# Minibinder designs against peptidyl-prolyl cis-trans isomerase

Target, a peptidyl-prolyl cis-trans isomerase from Opisthokonta (possibly one domain): MTNPKVFLDMSANGLKLGRIVIELRADVVPKTAENFRALCVGTKSLSFKGSRFHRIIPGFMCQGGVSDDVYVAADFADENFKLKHLGPGIVSMANAGRNTNGSQFFICTAATPWLDGKHVVFGQVIEGYDVVQSMEKRGSARGQVNCRVLIDDCGELKDEEAPSQEAGDKENKTSDQ

Starting minibinder: MTEEQKEKKKEIIKKIYDLSKISLEELYKRKFRPHVLPLIVREDDNGLYVKLEGERFYLDDEFYDAFEEYLKEELQ

Predicted complex (target, then binder):
């Protein structure tokens, strides 16, 4: 089994910034990883699609997830603190104290070791960190975001591992060999 | 902002800080910025807020000014 990979397609006031791909550490925090994966795949009432990064502090992190009257899943427990806030690209859960994980998360733009043991790390940006840096520029010291930084689309990237078998997607259908 | 309003905001900031359980020494060792915590922040037509005990506390400039003053007082 491989860890899930999800994507976030980002824009700033309609300008496409590109795609972020995040590896979810289901091998360490399966419940937390599944919560994030499910919000990326989404349902009609519960999805990151169309949501914004509402708090961005350059040199620290970019924070997103469902930020107001949108319905979200009930809070869930801090699964564990085995993964640490080691540096840029770490993805971790925002919270309101112990065992209050919901939908809000942050992508680090620096090491944030003071958050270790207090916020559950569950992922790592593996592609598109330059997109994260572009988002970072839209923030401010107090976290106000100068424009609408939106997740235009999101989902899970399919893998050719155990359950999936398609080889070349739609490539040369003529390779009868 | 009155002195009474400043004291009220400091009390709220103390509650938010206590909720995060981050030590003041850890914050002091950091450079200038990471005193702001990745708490759950919500949004309505009036702006961004944190919710404490069913009430909304807006993260406006006065809040952040009071927060920085609180940290200075606690860190000497």
């Amino acid at each position: 089994m491989t860890n899930p990979k999800v994507f976030l397609d980002m824009s700033a006031n309609g300008l496409k910034l590109g795609r972020i791909v995040i590896e979810l550490r289901a091998d360490v925090v399966p419940k937390t990883a599944e919560n994030f994966r499910a919000l990326c795949v989404g349902t009609k009432s519960l999805s990151f699609k169309g949501s914004r990064f509402h708090r961005i502090i350059p040199g620290f992190m970019c924070q997103g997830g469902v930020s107001d009257d949108v319905y979200v899943a009930a809070d869930f427990a801090d699964e564990n603190f085995k993964l640490k806030h080691l540096g840029p690209g770490i993805v971790s859960m925002a919270n309101a104290g112990r065992n209050t994980n919901g939908s809000q998360f942050f992508i680090c733009t620096a090491a944030t070791p003071w958050l270790d043991g207090k916020h559950v790390v569950f992922g790592q940006v593996i592609e598109g960190y330059d997109v994260v840096q572009s988002m970072e520029k839209r923030g401010s010291a107090r976290g106000q975001v100068n424009c609408r930084v939106l997740i235009d689309d999101c989902g899970e990237l399919k893998d050719e591992e155990a359950p999936s078998q398609e080889a070349g997607d739609k490539e040369n259908k003529t390779s009868d060999q | 902002m009155t002195e009474e309003q400043k004291e009220k905001k400091k009390e709220i900031i103390k509650k938010i800080y206590d909720l995060s359980k981050i030590s003041l020494e850890e914050l002091y060792k950091r450079k200038f910025r990471p005193h702001v915590l990745p708490l759950i922040v919500r949004e309505d037509d009036n702006g961004l807020y944190v919710k404490l005990e069913g009430e909304r506390f807006y993260l406006d400039d006065e809040f952040y000014d009071a927060f920085e003053e609180y940290l200075k007082e606690e860190l000497q």

All structures and binding effects described here were computed, and none was measured.

## Design 1: p.Leu39Lys, p.Val41Leu and p.Leu48Phe

This design was predicted to bind far more weakly than the starting sequence, which remained the current lead. In the lead's loops, the backbone of Leu39 hydrogen-bonded to target Gln63, and that of Val41 to target His54 and Gln104. Binder Val41 and Leu48 both rested against target His54. The variant could not be placed reliably, so crowding around that histidine and the added charge remained only possible causes.

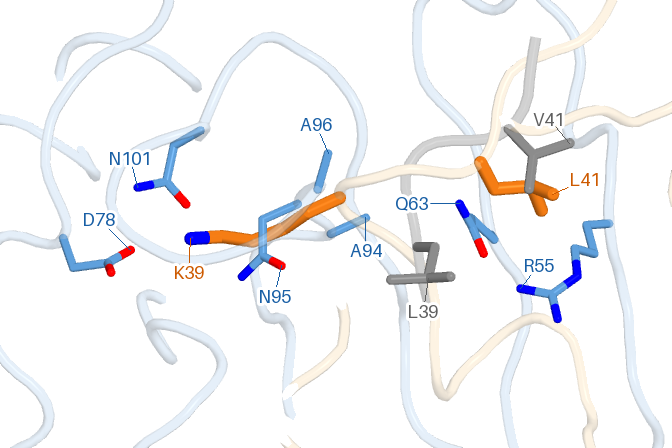
Edits p.Leu39Lys and p.Val41Leu overlaid on the earlier pose near target Arg55, Gln63 and Asn95, with old side chains gray, new ones orange and target residues blue. Throughout, dashed lines are the polar contacts of just the one model drawn; some don't hold up in repeat predictions, and the text doesn't count them.

## Design 2: p.Arg30Pro

The edit was predicted to diminish binding and was dropped. Binder Arg30, in helix 2, had leaned against target Trp114, but the proline version had no dependable pose. Proline lacks a backbone amide hydrogen and may have distorted the helix.

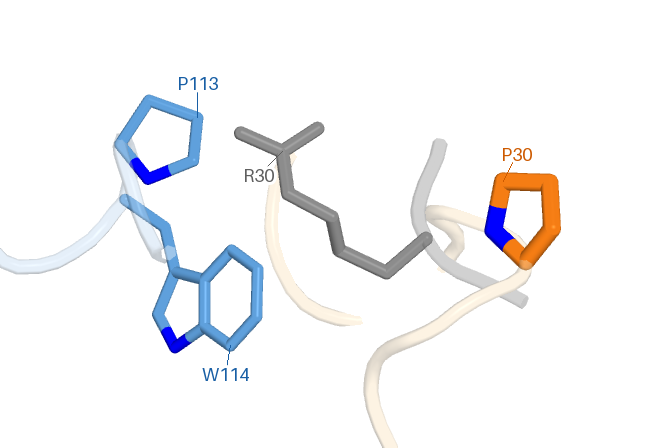
Edit p.Arg30Pro beside target Pro113 and Trp114.

## Design 3: p.Arg30Ala, p.Glu43Ser and p.Leu48Gln

By the score, this design was about level with the current lead, which stayed. Binder Ala30 still touched target Trp114, suggesting that proline's problem had been more than the loss of arginine. Binder Ser43 gave up glutamate's salt bridge to target Arg52 and backbone bond to target Ser67, while binder Val41 lost its bond to target His54. In return, binder Gln48 hydrogen-bonded to that histidine's backbone, and binder Glu68 paired with target Arg142. Gains and losses may have cancelled.

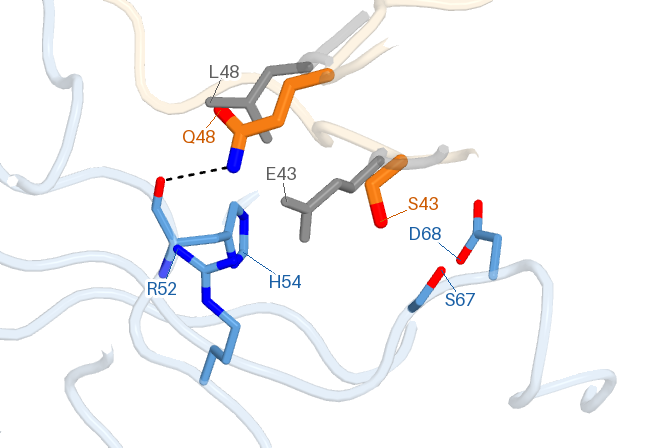
Edits p.Glu43Ser and p.Leu48Gln with target Arg52, His54, Ser67 and Asp68.

## Design 4: p.Leu19Ile and p.Ile22Phe

Predicted binding hardly changed, and neither edit was kept. In binder helix 1, Ile19 only grazed target Ala96 and Gly97, where leucine had nestled. Binder Phe22, in the following loop, retained isoleucine's contact with target Lys118 but left Trp114. New contacts, from binder Glu26 to target Trp114 and from binder His35 to target Ala141, perhaps compensated.

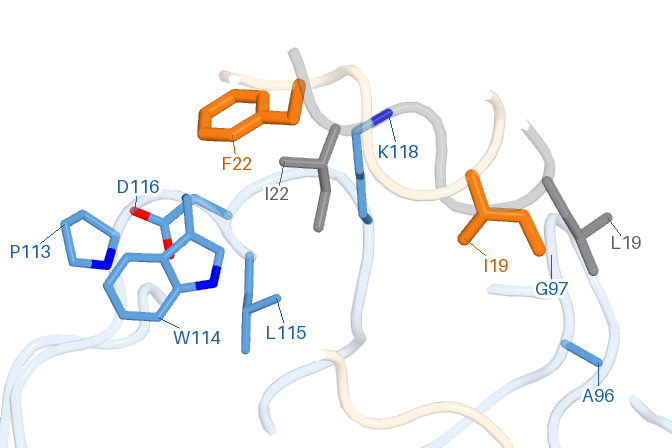
Edits p.Ile22Phe and p.Leu19Ile near target Ala96, Gly97, Trp114 and Lys118.

## Design 5: p.Arg33Tyr and p.Arg42Thr

This pair left predicted binding about the same and was not adopted. Binder loop position 33 made no lasting target contact with either side chain. Binder Arg42 had lain against target Ser67, whereas the shorter threonine just brushed Ser67, Asp68 and Asp69. Neither arginine appeared essential.

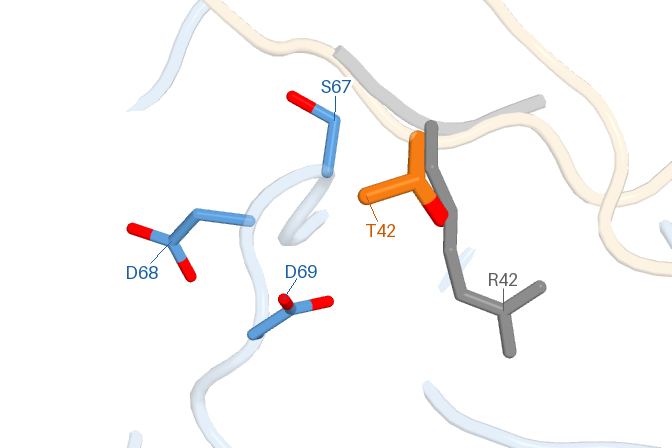
Edit p.Arg42Thr alongside target Ser67, Asp68 and Asp69.

## Design 6: p.Asp61Tyr

The design was inferior by the score, so the aspartate stayed. In binder helix 3, Asp61 had formed a salt bridge with target Arg142, as had binder Asp65. The tyrosine variant's placement was uncertain, but exchanging a small acid for a bulky neutral ring plausibly spoiled this charge pairing.

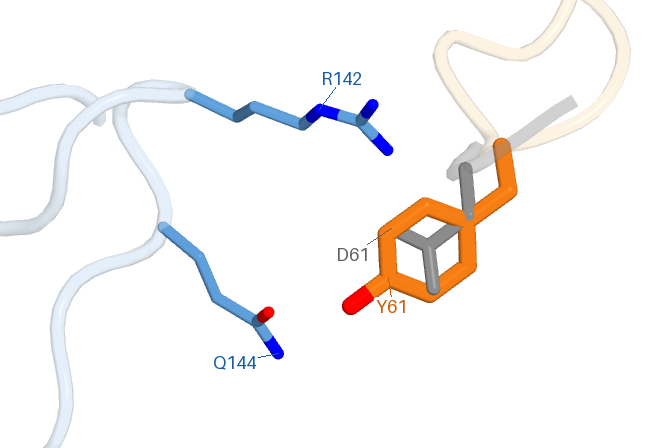
Edit p.Asp61Tyr next to target Arg142 and Gln144.

## Design 7: p.Pro38Ser and p.Ile40Thr

Together these edits were predicted to diminish binding, and both were discarded. Binder Pro38 had sat in a pocket lined by target Phe106, Leu115 and His119, with binder Ile40 against target Asn95 and Gln104. Both loop residues also made backbone hydrogen bonds with target Asn95. No trustworthy pose emerged for the variant, whose smaller, polar side chains probably offered too little nonpolar surface.

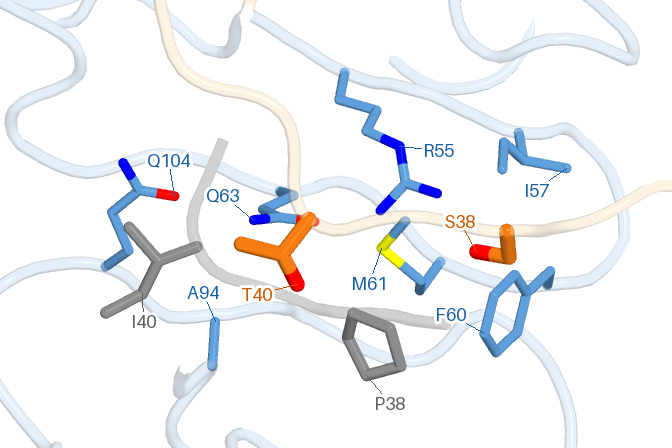
Edits p.Pro38Ser and p.Ile40Thr superimposed on the earlier pose, with target Phe60, Met61, Gln63 and Gln104.

## Design 8: p.Arg30Pro, p.Pro34Thr and p.Pro38Gly

Weaker binding was predicted, and the current lead stood. The model could not settle on a pose. Glycine at binder position 38 had no side chain to fill the pocket, while binder Pro34 had had no stable contact to lose. Since p.Arg30Pro was already unfavorable alone, the loop edits' share was unclear.

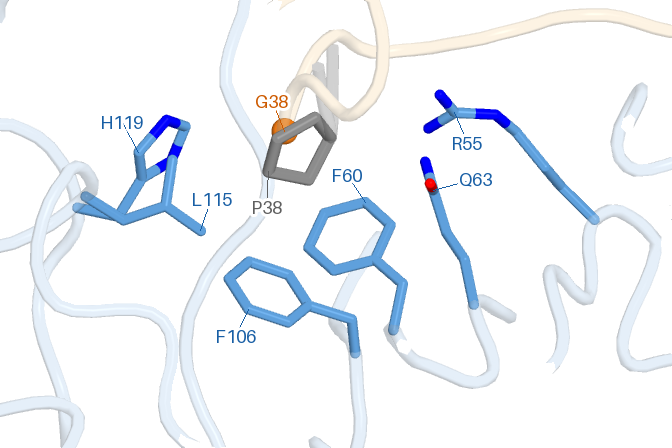
Edit p.Pro38Gly among target Phe60, Phe106, Leu115 and His119.

## Design 9: p.Lys21Arg

This edit was predicted to boost binding, and the design became the current lead. Binder Lys21, in the loop after helix 1, had rested against target Lys118. Arginine kept that contact, hydrogen-bonded to the same residue's backbone and also lay against target Arg98. Its broad guanidinium group, a good hydrogen-bond donor, apparently outweighed both the nearby like charge and binder Leu19's lost contact with target Gly97.

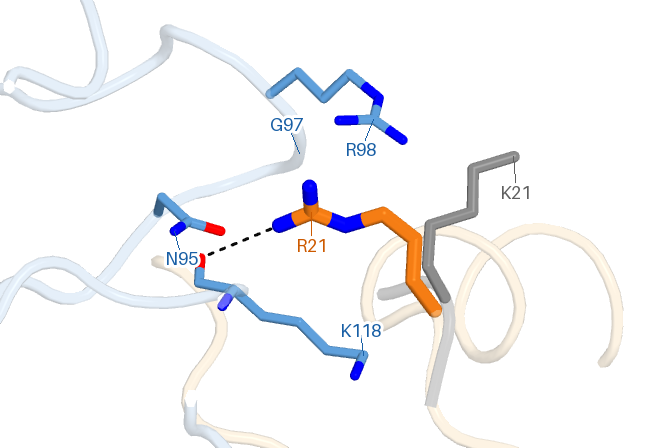
Edit p.Lys21Arg with target Asn95, Gly97, Arg98 and Lys118.

## Design 10: p.Arg21Tyr and p.Leu48Arg

The combination was far inferior by the score and was not carried forward. Tyrosine removed the binder guanidinium that had reached target Lys118 and Arg98. Arginine at binder position 48 added positive charge where leucine had touched target His54 and Arg55. Either edit could have hurt, and without a credible pose the contacts could not say which.

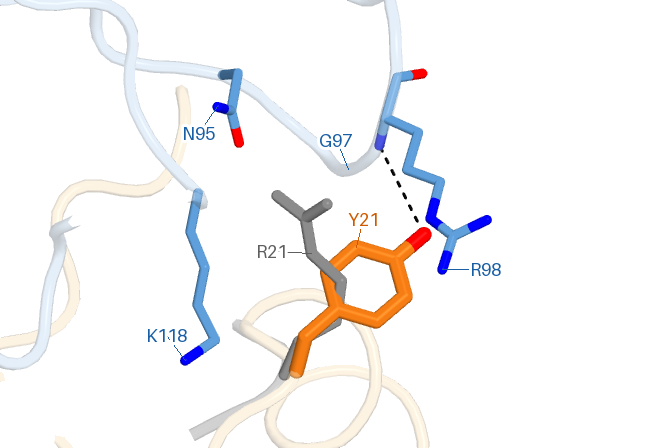
Edit p.Arg21Tyr near target Gly97, Arg98 and Lys118.

## Design 11: p.Leu37Tyr

The tyrosine design was predicted to bind more weakly than the current lead and was set aside. Binder loop position 37 kept its backbone hydrogen bond to target Arg55, and the new ring touched target His119. Binder Ile22 lost contact with target Lys118, but these small shifts did not clearly explain the result.

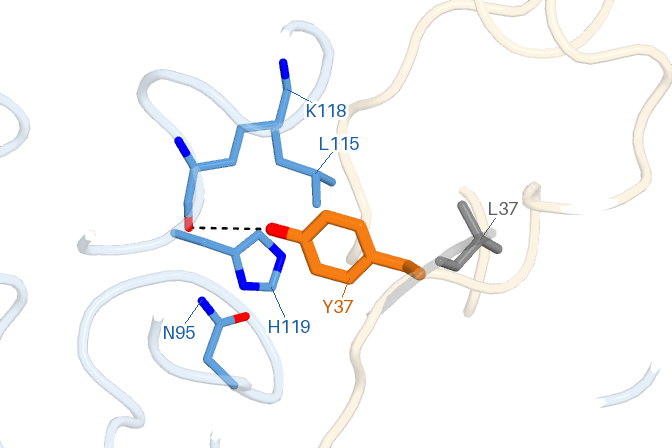
Edit p.Leu37Tyr beside target Asn95, Leu115, Lys118 and His119.

## Design 12: p.Leu37Trp and p.Pro38Met

This design was predicted to bind more tightly and took over as the current lead. Binder Trp37 preserved the backbone bond to target Arg55 and also lay against that residue, a suitable partner for an aromatic ring. In the previous lead, binder Pro38 had touched target Phe60, Phe106, Leu115 and His119. Methionine extended this to target Met61 and Gln63 and made a backbone bond with target Asn95.

A flexible nonpolar chain probably filled the pocket better, although neither edit was tested alone. The gain came despite binder Ile22 leaving target Lys118 and binder Arg42 leaving target Ser67.

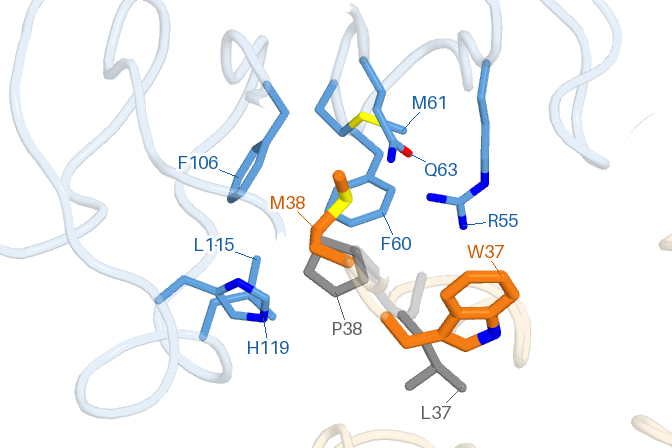
Edits p.Pro38Met and p.Leu37Trp with target Arg55, Phe60, Met61, Phe106 and His119.

## Design 13: p.Lys10Phe, p.Pro34Ile and p.His35Met

Superior by the score, this design became the current lead with all three edits. Where proline had made no persistent contact, binder Ile34 met target Ile57, Phe60 and Ala141, a nonpolar patch suited to its branched side chain. Binder Met35 retained histidine's backbone bond to target Arg55, and position 10 in binder helix 1 stayed out of the interface. The isoleucine offered the most visible explanation, but its effect was not isolated.

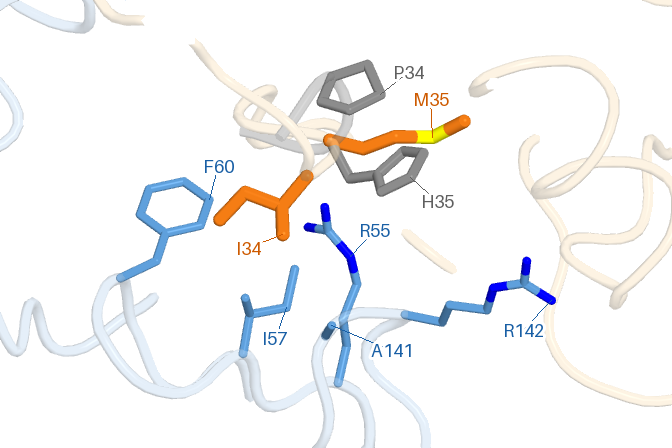
Edits p.His35Met and p.Pro34Ile near target Arg55, Ile57, Phe60 and Ala141.

## Design 14: p.Met38Gln and p.Leu39Ser

A large drop in binding was predicted, and the current lead was retained. Binder Gln38 occupied methionine's pocket and hydrogen-bonded to target Gln63, but lost the backbone bond to target Asn95. Binder Ser39 kept leucine's backbone bond to target Gln63. Elsewhere, binder Leu19, Phe32 and Val36 lost contact with target Gly97, Trp114 and Phe60, respectively. Burying a polar amide among nonpolar residues was a likely cost, though the serine may have contributed.

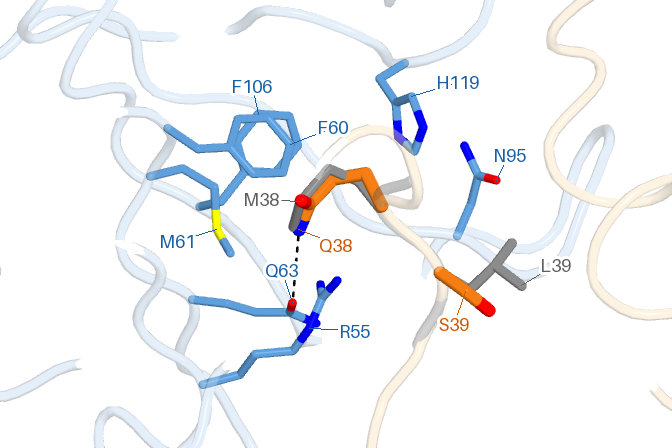
Edits p.Met38Gln and p.Leu39Ser among target Phe60, Met61, Gln63, Asn95 and Phe106.

## Design 15: p.Arg30Tyr and p.Met38Trp

These edits were predicted to diminish binding greatly and were not kept. Binder Tyr30 lay against target Pro113 and Trp114, where arginine had only skimmed Pro113. Binder Trp38 entered the pocket and reached target Thr112, but lost methionine's contact with target Gln63 and backbone bond to Asn95. Binder Met35 also lost its bond to target Arg55, and binder Phe32 left target Trp114.

A new salt bridge between binder Glu26 and target Lys118 did not rescue the design. The rigid indole may have displaced the loop, though the tyrosine's role could not be separated.

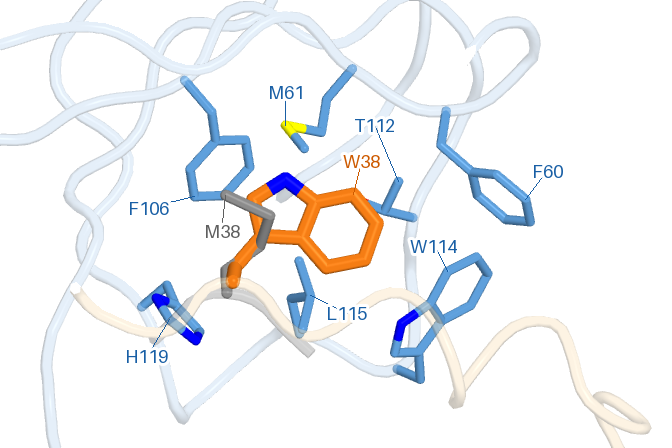
Edit p.Met38Trp with target Phe60, Met61, Phe106, Thr112 and Leu115.

## Resulting sequence

Design 13 was the best overall, carrying p.Lys10Phe, p.Lys21Arg, p.Pro34Ile, p.His35Met, p.Leu37Trp and p.Pro38Met. It had a confidently modelled interface and was predicted to bind far more tightly than the starting minibinder.

Final minibinder: MTEEQKEKKFEIIKKIYDLSRISLEELYKRKFRIMVWMLIVREDDNGLYVKLEGERFYLDDEFYDAFEEYLKEELQ

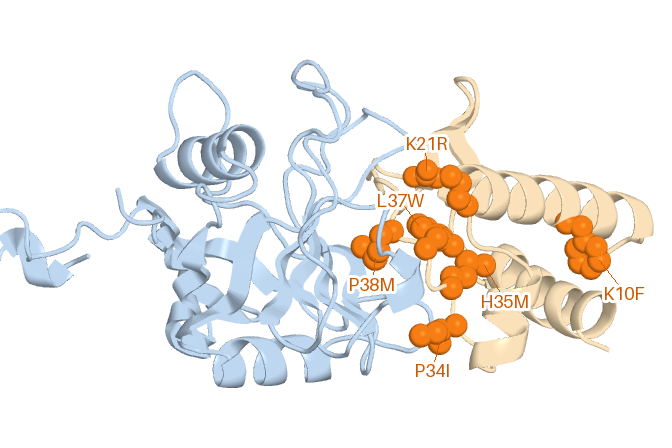
The whole final complex, with the target pale blue, the binder pale orange and side chains differing from the start as orange spheres.

## What the target wants from a binder

The predictions favored a binder loop, spanning positions 34 to 41, that combined nonpolar side chains with backbone hydrogen bonds to target His54, Arg55, Gln63, Asn95, Gln104 and Trp114. At its center, binder Met38 filled the pocket around target Phe60, Met61, Phe106, Leu115 and His119. Binder Ile34 covered the adjoining nonpolar patch, Trp37 lay against target Arg55, and Ile40 against target Asn95 and Gln104.

Around that loop, the predictions favored arginine at binder position 21, facing target Arg98 and Lys118, and an acidic face on helix 3, where binder Asp61, Asp65 and Glu68 paired with target Arg142. Binder positions 19, 22, 33, 42 and 43 appeared more tolerant.

Single edits argued against proline at binder position 30 and tyrosine at 37 or 61. Every design with glycine, a polar residue or tryptophan at binder position 38 also fared worse, always alongside other edits. The predictions there favored a flexible, nonpolar side chain of moderate size that left the loop's backbone bonds intact.